# Side-chain replacements in a minibinder for a PTS sugar transporter subunit

The target was PTS sugar transporter subunit IIA from *Pseudomonas*.

Target sequence: MSKVARYLQVEDILLAVNVTNKQRLFEQVGQHLQETRQLPADWVAASLWRRELAASTAIGEGVAVPHARLAELDRIHALYLRPQTAMAFAAPDQQPVSDILVLLVPAPADQQHLDLLADTARLFTNPRFRQALLRCTAPMQVKQLFDHW

Starting binder sequence: SDKEDEMLIRFLLNNYDEFLESEGAKEAIAKLLIKDAKSPKLRKIAKEGLKELKKAENKEEQRKVFEKMKKKFDQ

Every structure and binding effect described here was computed, not measured.

## Asp5→Asn

Asp5, in binder helix 1, had no lasting contact with the target. The predicted binding outlook for Asp5→Asn was neutral. Asparagine found no steady partner either, and the starting design remained the template, the best design so far, on which the next mutant was built.

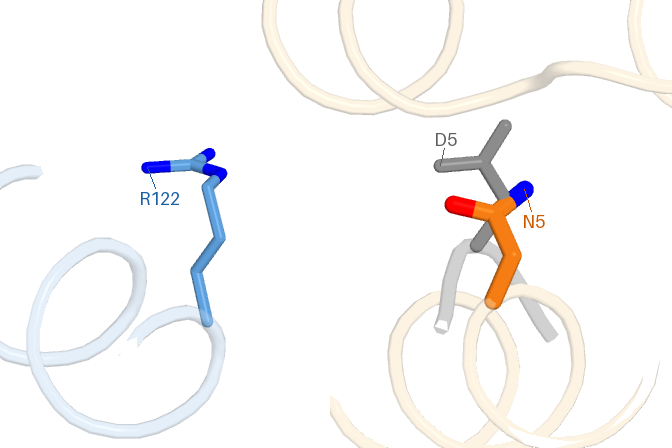
Asp5→Asn near target Arg122, with the old side chain gray, the new one orange and target residues blue. Throughout, dashed lines are the polar contacts of just the one model drawn; a bond that most other predictions lack is treated as absent in the text.

## Asn15→Ser

Asn15, in binder helix 1, hydrogen-bonded to target Arg51. With serine there, affinity was expected to rise, and this mutant became the template. Ser15 kept the bond, while neighbouring Asn14 gained a backbone hydrogen bond to Arg51 and contact with target Ala55. The smaller side chain may have let the helix settle closer.

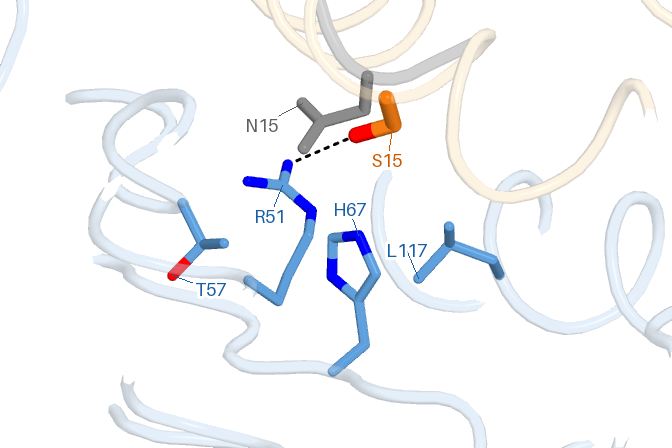
Asn15→Ser with target Arg51, Thr57, His67 and Leu117.

## Ser15→Lys

Lysine replaced the new serine, the partner of target Arg51. In its presence, predicted binding was greatly diminished, and serine stayed. The binder could not be placed reliably on the target. A long, positive side chain was probably ill suited to a confined site beside arginine.

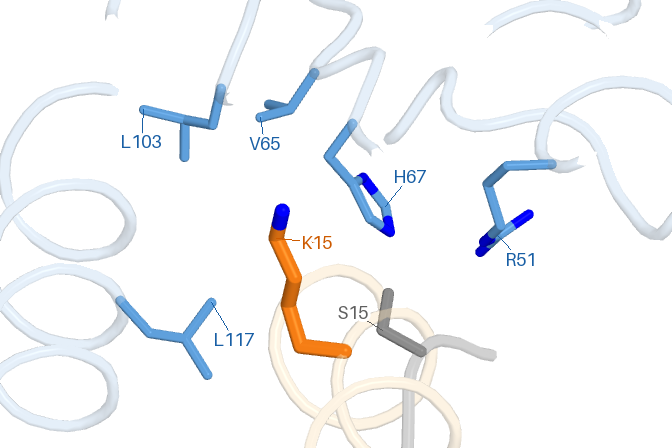
Ser15→Lys with target Arg51, Val65 and His67.

## Phe19→Tyr

Phe19, in binder helix 1, lay against target Ala109, His113, Leu114 and Leu117. The tyrosine mutant roughly matched the template in computed affinity and was not kept. Its ring retained all but the His113 contact, suggesting that the added hydroxyl was tolerated.

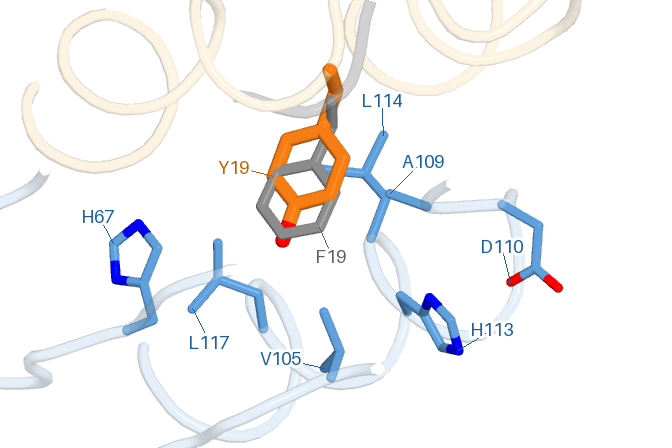
Phe19→Tyr with target Ala109, His113, Leu114 and Leu117.

## Asp36→Glu

Asp36, in binder helix 2, formed a salt bridge with target Arg122. Put simply, glutamate was predicted to make the binder stick more tightly, and it entered the template. Glu36 kept the bridge and added a backbone hydrogen bond to Arg122, which now also paired with binder Asp5. The extra methylene may have improved the geometry of this charged cluster.

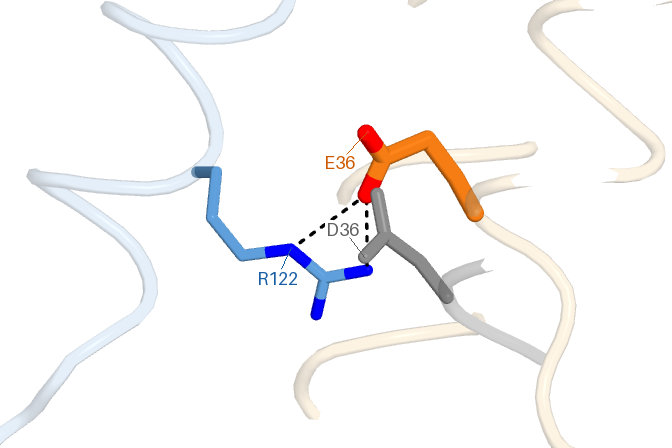
Asp36→Glu with target Arg122.

## Leu8→Tyr

Leu8, in binder helix 1, touched target Ala121 and Arg122. Modelled in the complex, the tyrosine mutant seemed a weaker binder and was dropped. Tyr8 added a hydrogen bond to the backbone of target Ala118, but binder Lys3 lost its packing against target Glu61, as did binder Glu4 and Met7 against target Thr125. The bulky ring perhaps nudged the helix outward.

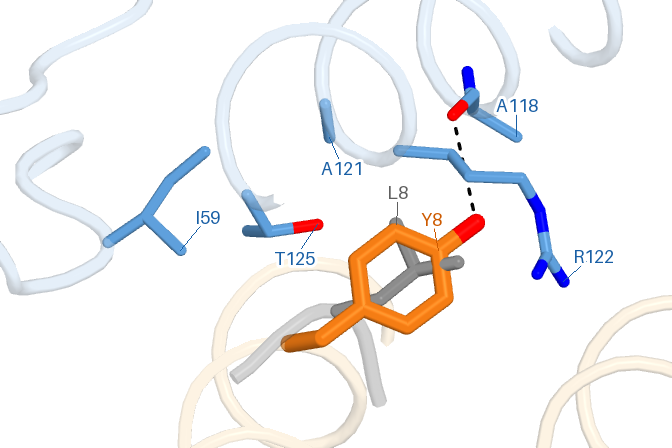
Leu8→Tyr with target Ala118, Ala121, Arg122 and Thr125.

## Glu4→Leu

Glu4, early in binder helix 1, rested on target Thr125. The computed binding outlook for leucine was negative, so glutamate stayed. Leu4 still met Thr125, but binder Lys3 no longer packed against target Glu61, and binder Asp5 lost its salt bridge. Whether these indirect changes caused the decline was unclear.

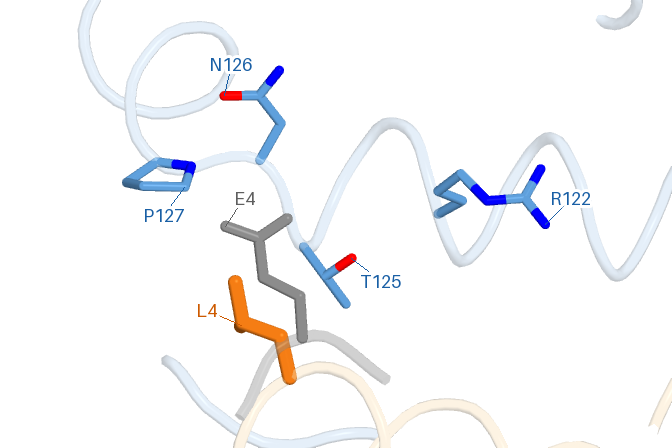
Glu4→Leu with target Arg122, Thr125 and Pro127.

## Phe11→Gln

Phe11, in binder helix 1, nestled among target Thr57, Ile59, Val65, His67, Leu117 and Ala121. With glutamine there, affinity was expected to fall, and the template stood. Gln11 hydrogen-bonded to the Leu117 backbone but lost Thr57 and His67. A polar bond apparently could not substitute for a ring filling this largely nonpolar pocket.

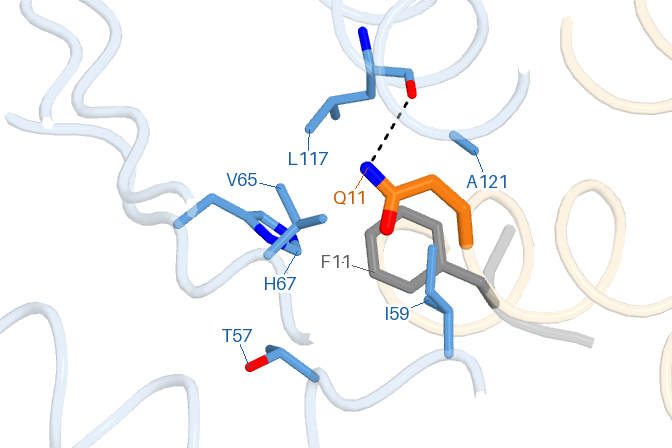
Phe11→Gln with target Thr57, His67 and Leu117.

## Lys3→Phe

Lys3, in binder helix 1, lay along target Glu61 and formed a salt bridge with it. In the presence of phenylalanine, modelled binding appeared diminished, so lysine stayed. The ring still touched Glu61 but offered no opposite charge, a likely cause of the decline.

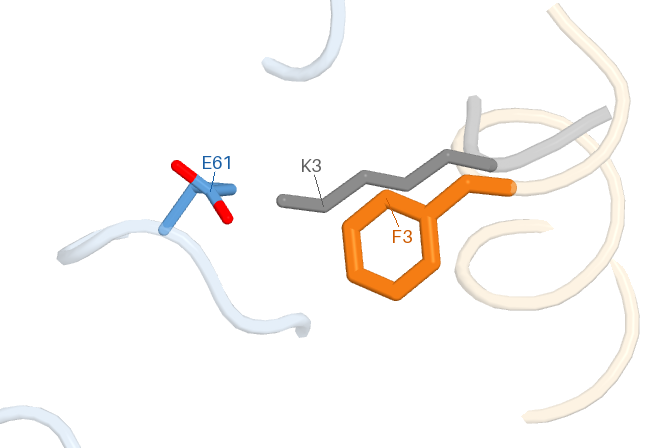
Lys3→Phe with target Glu61.

## Glu21→Asp

Glu21, in a binder loop, only grazed target Arg69. The aspartate mutant's predicted affinity was about level with the template's, and it was not adopted. Asp21 formed a salt bridge with Arg69, a gain possibly offset by the loss of binder Glu36's backbone hydrogen bond.

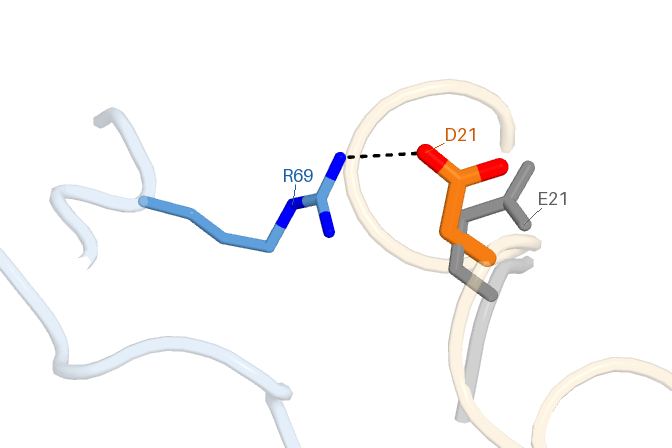
Glu21→Asp with target Arg69.

## Glu4→Tyr

Tyrosine replaced binder Glu4, which touched target Thr125. In short, the mutant was predicted to stick much as before, leaving the template unchanged. Tyr4 reached both Thr125 and target Pro127, but binder Asp5, Glu18 and Glu36 lost contacts, so the changes may have cancelled.

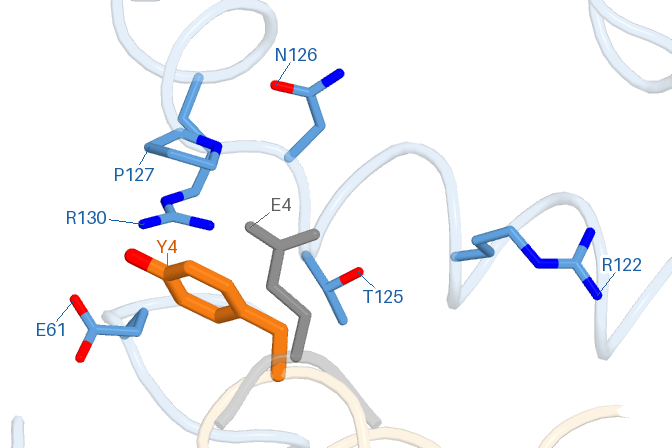
Glu4→Tyr with target Arg122, Thr125 and Pro127.

## Phe11→Asn

Asparagine replaced binder Phe11 in the pocket around target Ile59 and Leu117. As modelled, this mutant seemed a far weaker binder and was discarded. No dependable bound arrangement emerged. A short, polar side chain presumably left much of the pocket empty.

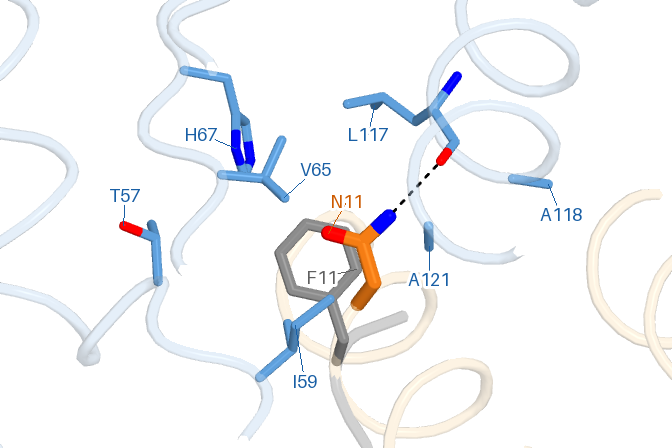
Phe11→Asn with target Ile59, Val65, His67 and Leu117.

## Phe11→Met

Methionine took the place of binder Phe11 in the same pocket. The predicted binding outlook was strongly negative, and phenylalanine stayed. Met11 reached target Ile59, Leu117 and Ala121 but missed Thr57, Val65 and His67, suggesting that hydrophobicity without the ring's shape was insufficient. The contacts did not fully explain why glutamine had cost less.

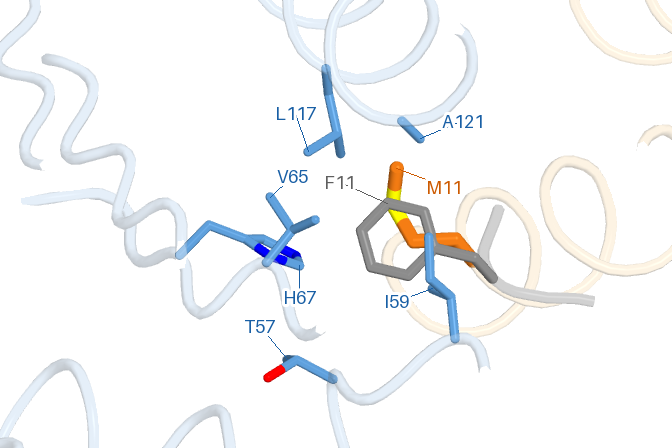
Phe11→Met with target Ile59, Val65, His67 and Ala121.

## Glu4→Arg

Arginine reversed the charge of binder Glu4, beside target Thr125. With this replacement, affinity was expected to fall, and the template stood. Arg4 added contact with target Pro127, while binder Asp5 and Glu36 lost bonds to target Arg122. Tyrosine had done likewise without penalty, so the contacts left this result unexplained.

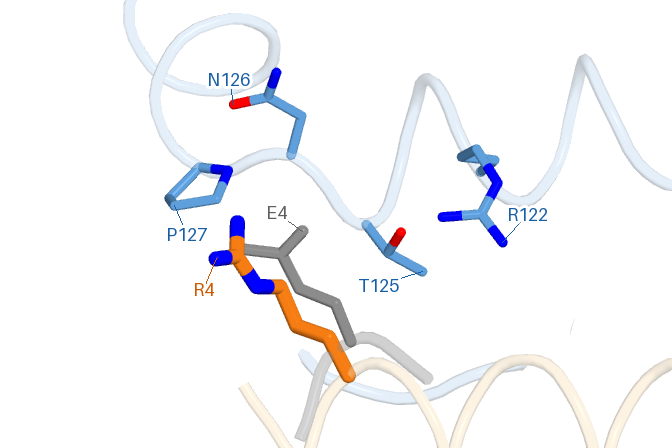
Glu4→Arg with target Arg122, Thr125 and Pro127.

## Leu32→Asp

Leu32, in binder helix 2, covered target Leu114 and Ala118. In the presence of aspartate, computed binding was sharply diminished, so leucine stayed. Asp32 hydrogen-bonded to target Gln111 but gave up both nonpolar contacts and sat near target Asp115. Lost packing and charge repulsion probably acted together.

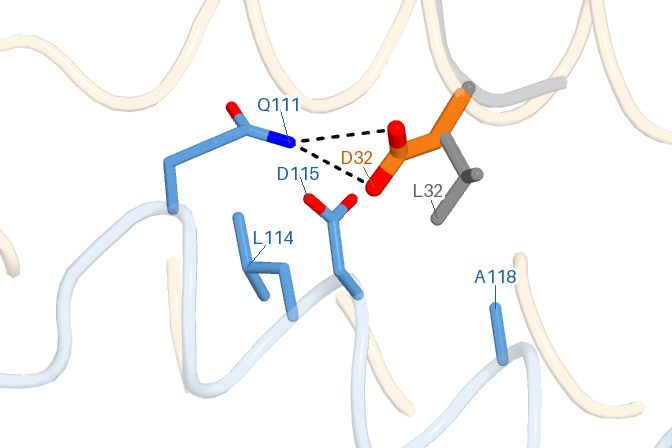
Leu32→Asp with target Gln111, Leu114, Asp115 and Ala118.

## Ile29→Trp

Ile29, in binder helix 2, leaned on target Leu114. The tryptophan mutant's predicted affinity increased greatly, and it became the template. Trp29 had the same partner, while binder Ser22 gained contact with target Asp110 and binder Lys59 approached the like-charged target Arg69. The broad indole may have covered Leu114 better or braced the binder, though the contacts hardly explained so large a gain.

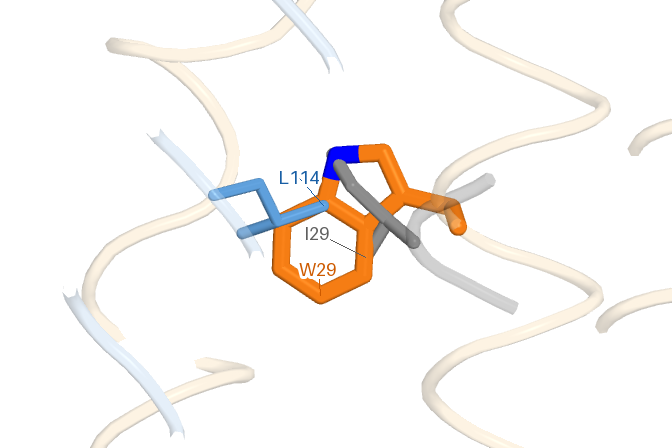
Ile29→Trp with target Leu114.

## Trp29→Phe

Phenylalanine replaced the binder's new Trp29, which lay against target Leu114. Put simply, the mutant was predicted to stick far less tightly, and tryptophan stayed. Phe29 scarcely reached Leu114, and binder Ser22 lost target Asp110. Aromatic character alone was apparently not enough.

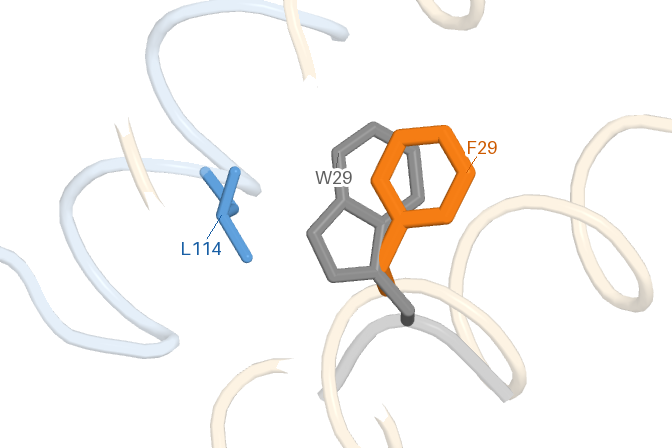
Trp29→Phe with target Leu114.

## Glu4→Trp

Tryptophan replaced binder Glu4, still resting on target Thr125. In the modelled complex, the mutant seemed a weaker binder and was set aside. Trp4 touched target Glu61 and Thr125, while binder Lys3 and Met7, respectively, lost their packing against those residues. The indole may have displaced its neighbours.

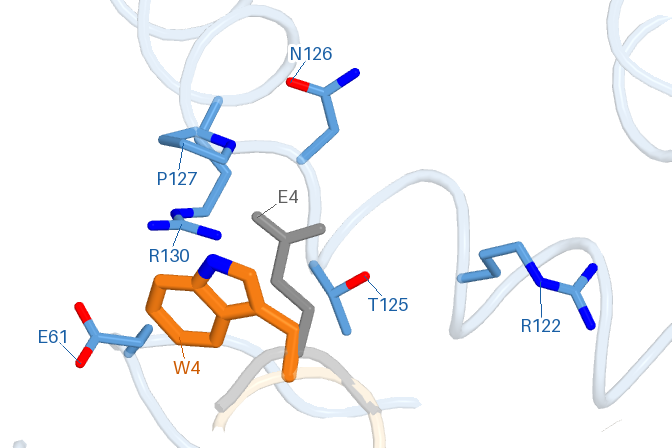
Glu4→Trp with target Glu61, Thr125 and Pro127.

## Ser15→Asp

Binder Ser15 by now hydrogen-bonded to target Arg51 and His67. The predicted binding outlook for aspartate was negative, and serine stayed. Asp15 formed a salt bridge with Arg51 and still bonded to His67, but binder Leu8, Leu12 and Glu18 lost packing contacts. Accommodating the larger, charged group may have shifted the helix.

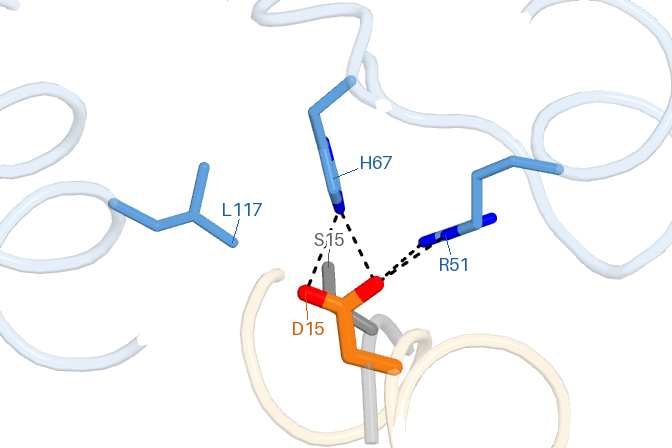
Ser15→Asp with target Arg51, His67 and Leu117.

## The resulting binder and the target's preferences

The best design carried Asn15→Ser/Ile29→Trp/Asp36→Glu. Its interface was modelled with confidence, and its predicted binding was far better than that of the starting design.

Final binder sequence: SDKEDEMLIRFLLNSYDEFLESEGAKEAWAKLLIKEAKSPKLRKIAKEGLKELKKAENKEEQRKVFEKMKKKFDQ

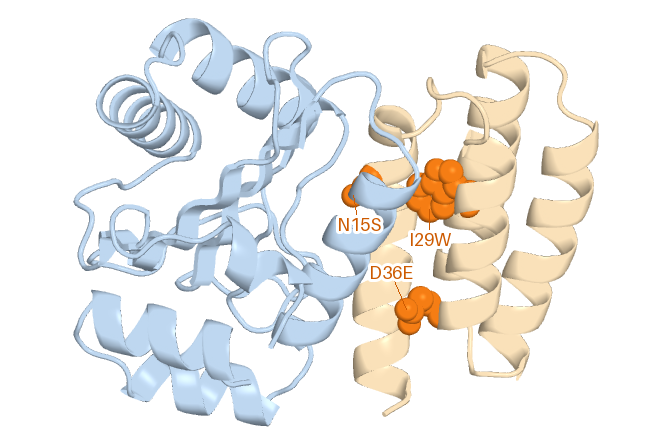
The final complex, with the target pale blue, the binder pale orange and the side chains of Asn15→Ser/Ile29→Trp/Asp36→Glu as orange spheres.

The predictions favored a well-fitted nonpolar centre. On binder helix 1, this meant phenylalanine at position 11 for the pocket around target Ile59, Val65 and His67, leucine rather than tyrosine at 8, and either phenylalanine or tyrosine at 19. On helix 2, it meant tryptophan at 29 and leucine at 32, both against target Leu114.

Around that centre, they favored a small, neutral hydrogen-bonding residue at binder position 15 and complementary charges: lysine at 3 for target Glu61, glutamate at 36 for target Arg122, and either acid at 21 for target Arg69. Nothing tried at binder position 4 improved on glutamate.

They disfavored removing the binder's ring at 11, shrinking the indole at 29, losing the positive charge at 3, and placing a charge at 15 or an acid at 32. A new hydrogen bond or salt bridge did not rescue predicted binding when it came at the expense of nonpolar packing.